# Mutating a minibinder against a tail fiber protein

The target is a tail fiber protein, or possibly one domain of it. The binding site is built from loops, mainly a long stretch of exposed backbone and small hydrophobic patches, with a second segment alongside.

Target sequence: MTFQQTVNLYPCPGKEGDFASNNPHVVALPTEGSYKAGSNGVYQSRFVWADGTDPTLVNNTGSGTPLGYIMNSGVGTIPVGQTGSMLVGAGTELAVYTKGDWWVRTATAATVGQKIFAVTADGAIKTGAAGGSVSGAVETPFYVASAADAGSLIKMTTWGVL

The binder is a helical miniprotein of 71 residues.

Starting design: HHHSKESYKLLKKLLEEVEDFIENGGIYSKDPELIKEYIKELEYALKRGKYGYDYYVQAQNLIDWLKELLR

Computed backbone of the complex, before any changes:
Amino acid sequence: MTFQQTVNLYPCPGKEGDFASNNPHVVALPTEGSYKAGSNGVYQSRFVWADGTDPTLVNNTGSGTPLGYIMNSGVGTIPVGQTGSMLVGAGTELAVYTKGDWWVRTATAATVGQKIFAVTADGAIKTGAAGGSVSGAVETPFYVASAADAGSLIKMTTWGVL
Amino acid sequence: HHHSKESYKLLKKLLEEVEDFIENGGIYSKDPELIKEYIKELEYALKRGKYGYDYYVQAQNLIDWLKELLR
């Protein structure tokens, strides 16, 4: 017998960057203080890396495995000439998620069991085989948990596809 | 007066214990007394200490999840 005898609170896709389940959602913890958006700001619904100079700042660009994911918080503005993700202004405190389930928009077609890859230039989402290569992107600990064509919302998870 | 480092250490240790609970099948655990104790300790830590933003987010996320397990 499990505690989970009810359906998932998120049975349909939400908005990009929203929680996709009631599973635990876990953030990175700095030694003291908080993570903050770097000098160019940080777009929501994307991955971030710690800044190379000040490790309490995070940016949508980087190398290696991202520090984590920035979810949709409803705070921020859409910059002039931009569409889609909200920009969180420089110096604003951020929750940087390392584990959990989110609705994300993929640039590439997705099948259940693939890995989520983070584009190092802007933190956007691509999909690919576990252990494989995706040009301009790095593998993350997140798995694809729902299938869809390119450009669609999919569920990504660190807790497993089933 | 300046016990912030001790408060951080205690909360961080507690958060790590809850994360280990999650990793070791916490949602399949049938020990509501342990869950209640974690909630109580987390809530007490938040009332007594001062922390950076991310520590409050983490603690509140885990408290909310633990409470859901008891329903």

At the outset, binder helix 3 lies along the target's Pro24 to Tyr35 stretch, using Asp54, Tyr55, Gln58, Asn61 and Trp65, while its Tyr53 rests against target residues Glu93 to Ala95. From helix 1, Glu23 forms a salt bridge with target Lys99.

All structures and rankings here come from computation, and no affinity has been measured. Each variant is made from the working design, the best so far, and compared with it.

## 1. Leu15His

Leu15His ranks far lower than the starting design. The leucine, on helix 1, only grazes target Leu29. Histidine makes fuller contact, but binder Asn61 loses its hydrogen bond to the backbone of target His25. A polar ring may be a poor substitute beside a hydrophobic side chain, even when it touches more. Leu15 stays.

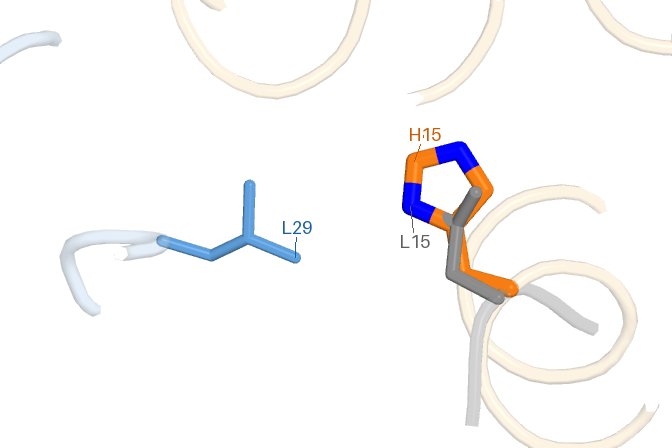
Leu15His beside target Leu29, with the old side chain in gray, the new one in orange and target residues in blue. Dashes in these pictures mark polar contacts in a single prediction; only those that persist from model to model count as bonds in the text.

## 2. Trp65Tyr + Leu69Lys

With Trp65Tyr + Leu69Lys, predicted binding is essentially unchanged. On helix 3, tyrosine keeps the tryptophan's contact with target Pro24 and adds target Asn23, so either ring seems able to cover the proline. Position 69 has no lasting target contact as leucine or lysine. Binder Glu19 gains a salt bridge to target Lys99, while binder Ile22 leaves target Trp159. Neither mutation is kept.

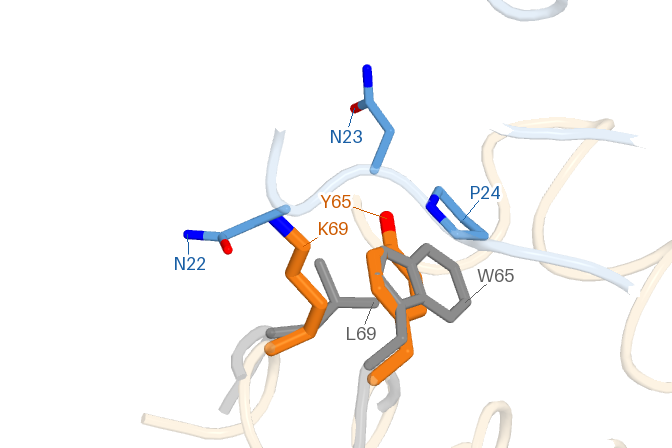
Trp65Tyr + Leu69Lys, with target Asn22, Asn23 and Pro24.

## 3. Asp54Glu

Asp54Glu makes predicted binding much weaker. The aspartate, near the start of helix 3, sits against target Pro30 and Ser34 and hydrogen bonds to the backbone of target Tyr35. With glutamate, the binder cannot be placed reliably. Since the charge is the same, the extra methylene is the likely problem in a tight space. The mutation is dropped.

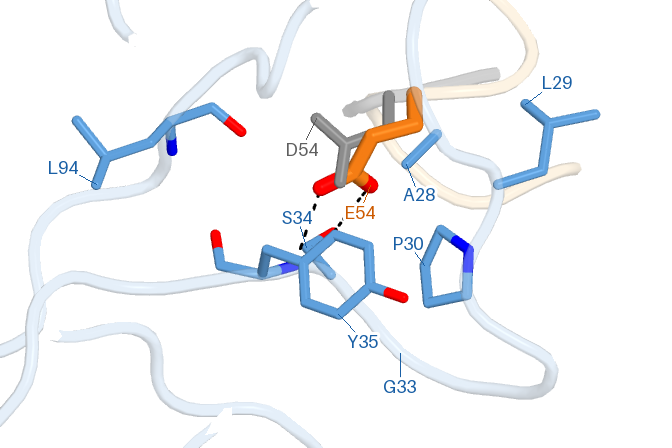
Asp54Glu among target residues including Pro30, Ser34 and Tyr35.

## 4. Leu15Lys + Tyr53His

The pair Leu15Lys + Tyr53His ranks far lower and yields no dependable model of the complex. Lysine brings a charge to the helix 1 position near target Leu29. Histidine shrinks the helix 3 ring that covered target Glu93, Leu94 and Ala95. Either could cost hydrophobic contact, but their effects cannot be separated, and both are discarded.

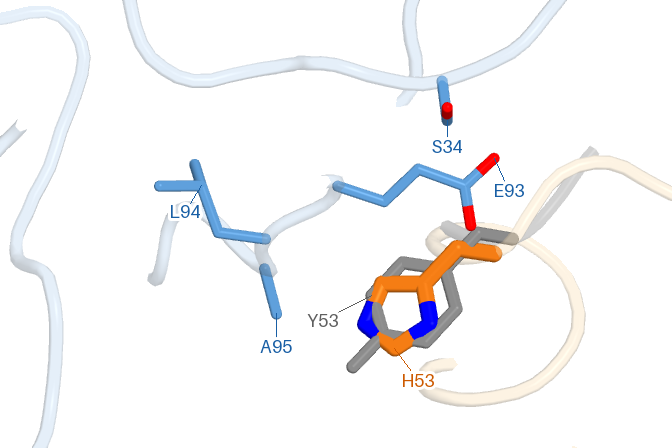
Tyr53His with target Ser34, Glu93, Leu94 and Ala95.

## 5. Asn61Ser + Glu68Lys

Asn61Ser + Glu68Lys ranks higher and becomes the working design. Both positions are on helix 3. Serine keeps the asparagine's hydrogen bond to the backbone of target His25 but gives up the one to target Tyr97. Where glutamate only brushed target Asn22, lysine hydrogen bonds to its backbone, as suits a long donor reaching for a carbonyl.

Helix 1 also engages differently: binder Tyr8 meets target Gly33 and binder Lys12 meets target Leu29, while binder Ile22 lets go of target Pro24 and Trp159. The gain belongs to the two mutations jointly.

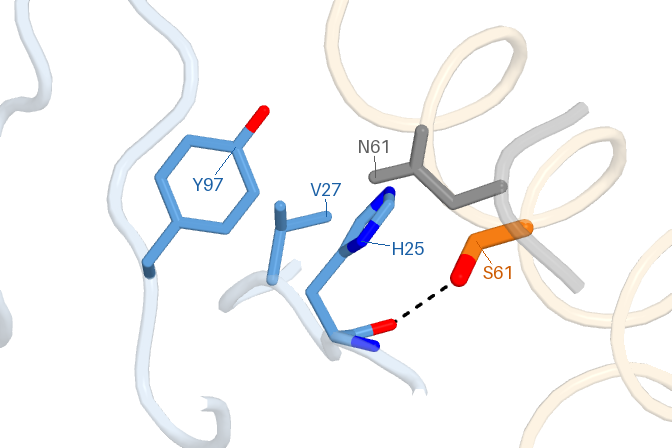
Asn61Ser with target His25, Val27 and Tyr97.

## 6. Leu15His + Gly26Phe

Predicted binding is far weaker for Leu15His + Gly26Phe, and the binder finds no convincing position. In the working design, binder Leu15 lies against target Leu29, while binder Gly26 is a loop residue with no regular target contact. Phenylalanine might strain that loop, but the histidine was already damaging alone and could account for the result. Both are left behind.

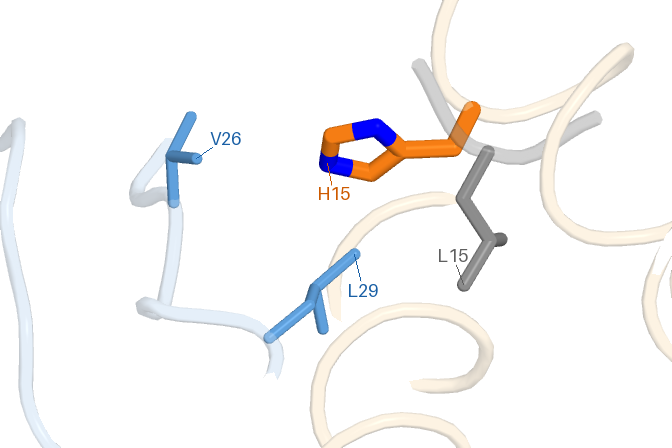
Leu15His with target Val26 and Leu29.

## 7. Gly52Ser

Gly52Ser ranks far below the working design. The glycine, in the loop before helix 3, lightly touches target Gly33 and Ser34. Serine presses against target Gly33 and hydrogen bonds to its backbone, but binder Tyr8 loses both its packing and its hydrogen bond there. Binder Trp65 also leaves target Trp159. Even a small side chain may crowd this corner or alter the turn, so glycine is retained.

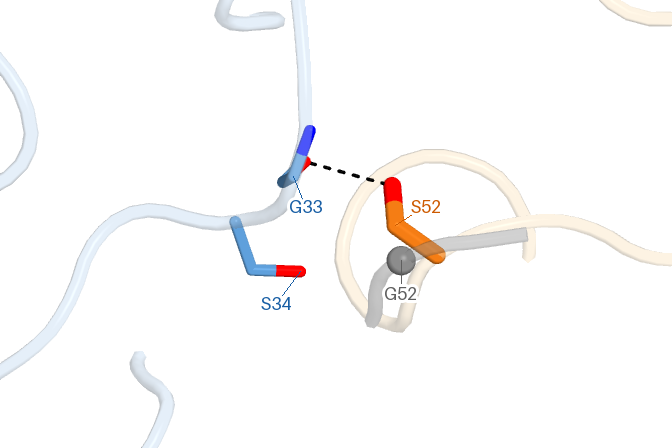
Gly52Ser next to target Gly33 and Ser34.

## 8. Tyr8Met + Lys68Phe

Tyr8Met + Lys68Phe brings a large drop in rank. On helix 1, the tyrosine covered target Glu32 and Gly33 and hydrogen bonded to the glycine's backbone, whereas methionine only skims target Thr31 and Glu32. Phenylalanine contacts target Asn22 but cannot supply the lysine's hydrogen bond. Binder Lys12 and Leu15 also come away from target Leu29. Losing polar anchors at both ends of the interface is a plausible cause, and neither mutation is adopted.

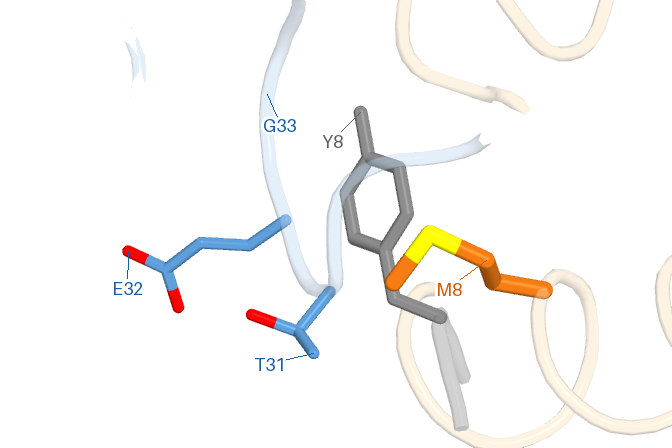
Tyr8Met with target Thr31, Glu32 and Gly33.

## 9. Lys68Arg

Lys68Arg ranks about level with the working design. Arginine preserves the hydrogen bond to the backbone of target Asn22 and adds some packing against that residue. Either long, positive donor appears adequate at this end of helix 3, and the lysine remains.

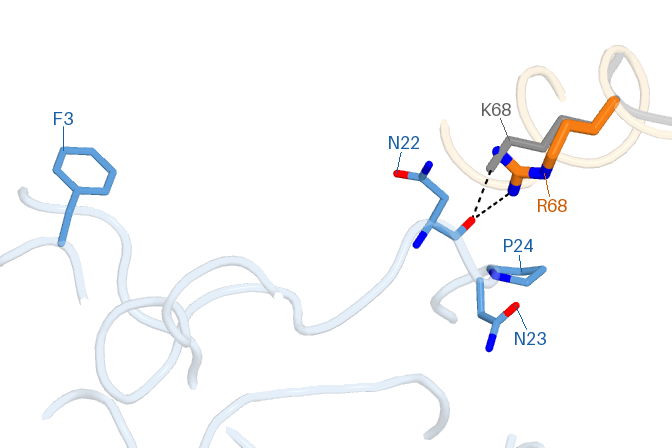
Lys68Arg near target Phe3, Asn22, Asn23 and Pro24.

## 10. Glu19Tyr + Lys68Leu

For Glu19Tyr + Lys68Leu, predicted binding is weaker. Tyrosine keeps the helix 1 contact with target Val26 but replaces the salt bridge to target Lys99 with a hydrogen bond, and binder Glu23 loses its bridge to the same lysine. Leucine hardly reaches target Asn22 and cannot bond to its backbone. Each mutation removes a charged partner from a polar spot, so either could be responsible. The working design stands.

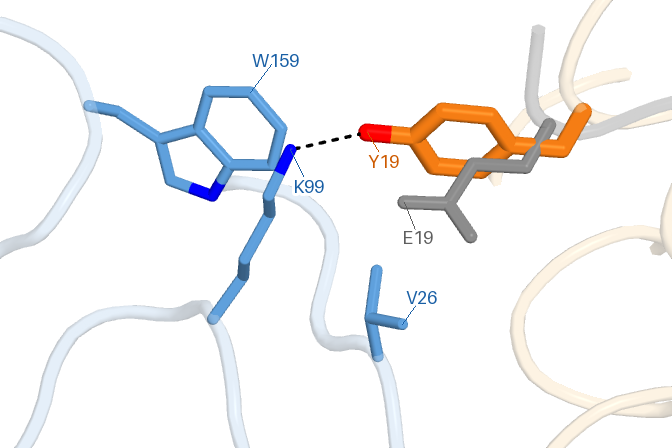
Glu19Tyr with target Val26, Lys99 and Trp159.

## 11. Asp54Leu + Tyr55Ser

Asp54Leu + Tyr55Ser ranks much lower, with no trustworthy placement of the binder. Leucine cannot make the aspartate's side-chain hydrogen bond to the backbone of target Tyr35. Serine removes the ring that lay over target Leu29 and Pro30, and is probably too short to bond to the backbone of target Pro30 and Thr31 as the tyrosine did. The loss cannot be assigned to one of these helix 3 mutations, and both are rejected.

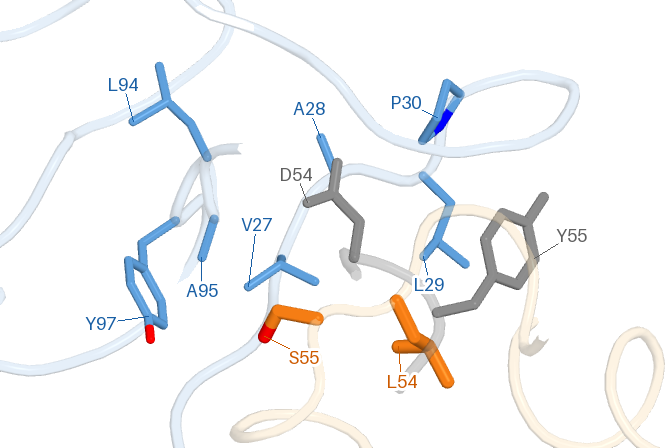
Asp54Leu + Tyr55Ser laid onto the working design's pose, with target residues including Leu29, Pro30 and Leu94.

## 12. Leu15His

Leu15His, now alone on the current working design, ranks far lower. The leucine's contact with target Leu29 gives way to a complex too uncertain to interpret. This matches the first variant and shows that the histidine needs no help from Gly26Phe to do harm. Leucine is kept.

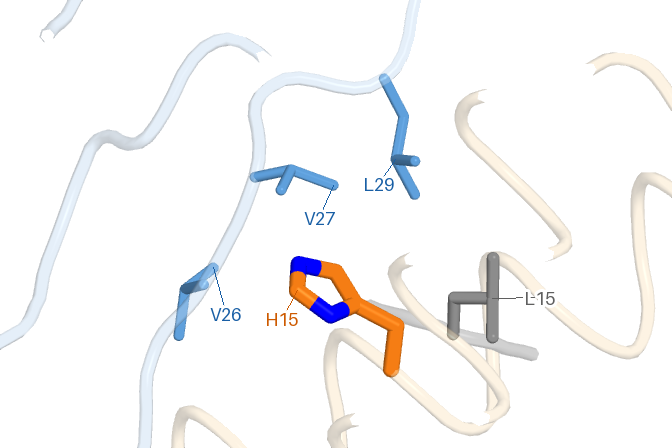
Leu15His with target Val26, Val27 and Leu29.

## 13. Asp54Ser

Predicted binding is stronger with Asp54Ser, which is carried forward. Serine keeps the aspartate's contacts with target Pro30 and Ser34 and its hydrogen bond to the backbone of target Tyr35. It adds bonds to target Ser34 and to the backbone of target Leu94, linking the two target segments.

Its neighbors gain too: the backbone of binder Tyr53 bonds to target Glu93, binder Tyr55 reaches target Glu32, and binder Val57 meets target Ala95. Binder Lys12, however, loses its hydrogen bond to the backbone of target Leu29. A small, neutral hydroxyl, able both to donate and to accept, probably lets helix 3 seat more closely.

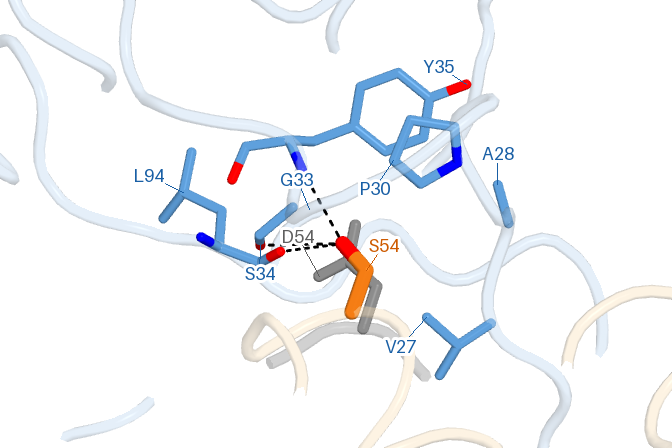
Asp54Ser among target residues including Pro30, Ser34, Tyr35 and Leu94.

## 14. Lys9Arg

Lys9Arg leaves the ranking about where it was. Neither side chain makes a persistent target contact from this helix 1 position, and the charge is conserved. Elsewhere, binder Glu23 picks up target Trp159 and binder Ser61 drops a hydrogen bond to target His25, with no evident net effect. The mutation is not taken up.

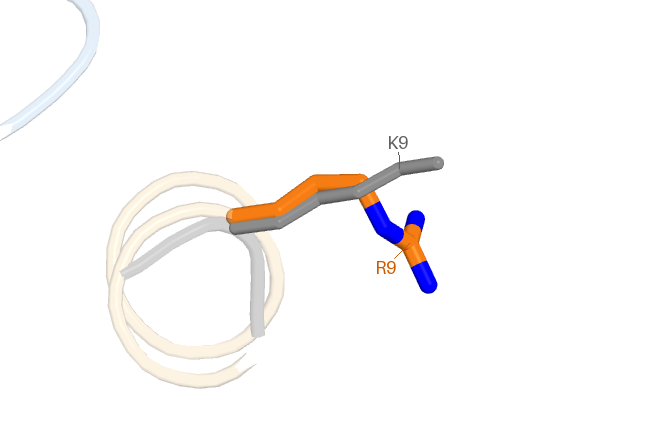
Lys9Arg, with no target residue close enough to be drawn.

## 15. Tyr51His

Tyr51His sharply weakens predicted binding. Neither residue holds a contact with the target, so direct interactions do not explain it. Binder Tyr8 and Lys12 lose their packing against target Gly33 and Leu29, and binder Tyr53 loses its backbone bond to target Glu93. The tyrosine may support the loop that positions helix 3, and it stays.

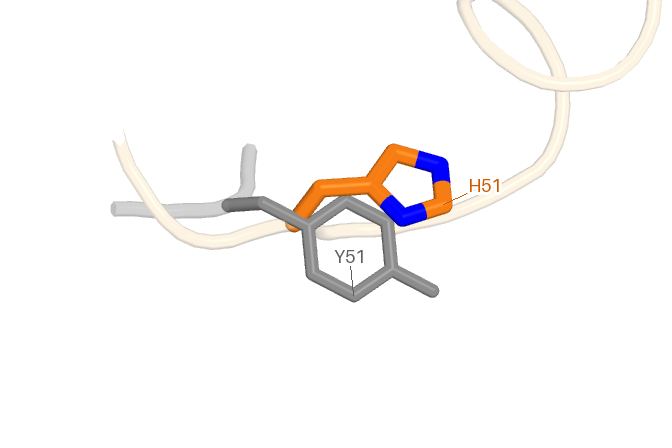
Tyr51His, with no target residue near enough to show.

## 16. Lys68Arg

In the Ser54 background, Lys68Arg makes no appreciable difference to predicted binding. As before, arginine keeps the backbone hydrogen bond to target Asn22 and adds packing that brings no clear benefit. The working design keeps lysine.

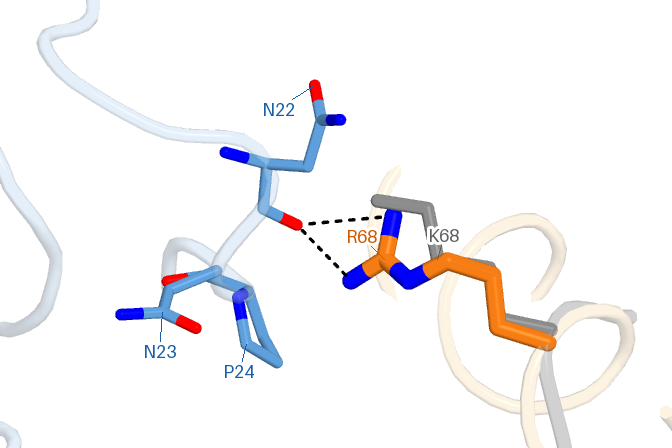
Lys68Arg with target Asn22, Asn23 and Pro24.

## 17. Tyr53Phe + Ser54Asn

Tyr53Phe + Ser54Asn falls far down the ranking. Phenylalanine still covers target Glu93, Leu94 and Ala95, but its backbone no longer bonds to the glutamate. Asparagine bonds to the backbone of target Ala28, Tyr35 and Leu94, yet loses the serine's interactions with target Ser34. The larger amide may unseat the helix, although the similarly sized aspartate was tolerated and the missing tyrosine hydroxyl could also matter. Neither mutation is retained.

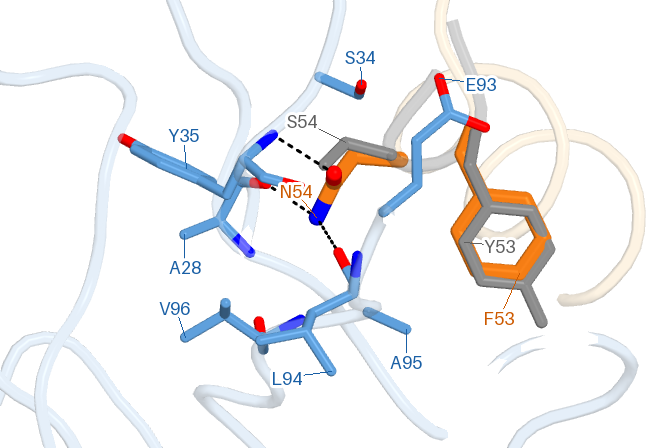
Tyr53Phe + Ser54Asn with target residues including Ser34, Tyr35, Glu93 and Leu94.

## 18. Leu15His + Trp65Tyr

Leu15His + Trp65Tyr ranks far lower and is set aside. Histidine still touches target Leu29, but binder Lys12 no longer does, and binder Tyr53 and Ser54 lose their backbone bonds to target Glu93 and Ser34. Tyrosine keeps target Pro24 but lacks the tryptophan's contact with target Trp159. Histidine is the likelier cause, since it is harmful alone and Trp65Tyr was part of a neutral pair.

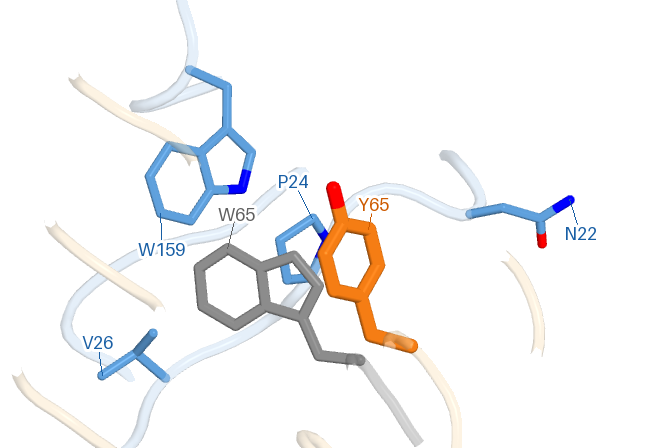
Trp65Tyr with target Asn22, Pro24, Val26 and Trp159.

## What this target wants from a binder

The best design is variant 13, carrying Asp54Ser + Asn61Ser + Glu68Lys. It ranks far higher than the start, and its interface is predicted with confidence.

Final design: HHHSKESYKLLKKLLEEVEDFIENGGIYSKDPELIKEYIKELEYALKRGKYGYSYYVQAQSLIDWLKKLLR

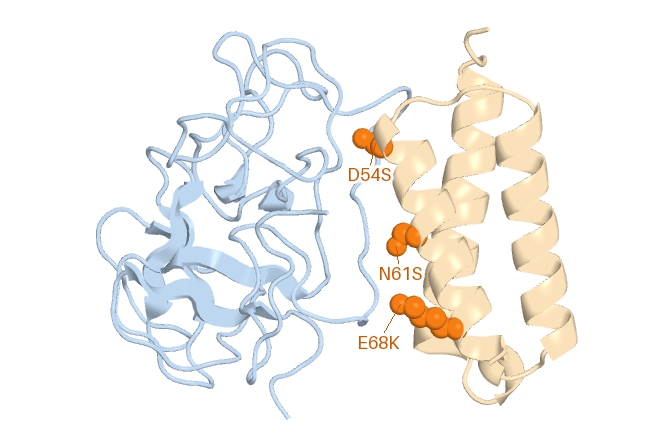
The whole final complex, with the target in pale blue, the binder in pale orange and the side chains that differ from the start as orange spheres.

The predictions favor a helix that hydrogen bonds to the target's exposed loop backbone while covering the hydrophobic patches beside it. The clearest preference is for small, polar serine at binder position 54, between target Ser34, Tyr35 and Leu94. It is flanked by Tyr53 and Tyr55, whose rings cover target Leu94 and Pro30, though these were only changed in pairs.

Further along the binder's helix 3, Val57 and Gln58 meet target Val27; neither was varied. The favored design then has serine at 61 for target His25, an aromatic ring at 65 for target Pro24, and lysine at 68 for the backbone of target Asn22, where arginine does about as well.

On helix 1, the models favor keeping hydrophobic Leu15 against target Leu29. With less direct evidence, they also favor aromatic Tyr8 against target Gly33 and acidic Glu19 and Glu23 facing target Lys99.

The clearest things to avoid in the binder are histidine at 15, glutamate at 54, and disturbing the loop before helix 3 with Tyr51His or Gly52Ser. A new local contact can still accompany much weaker predicted binding, so each mutation has to be judged across the whole interface.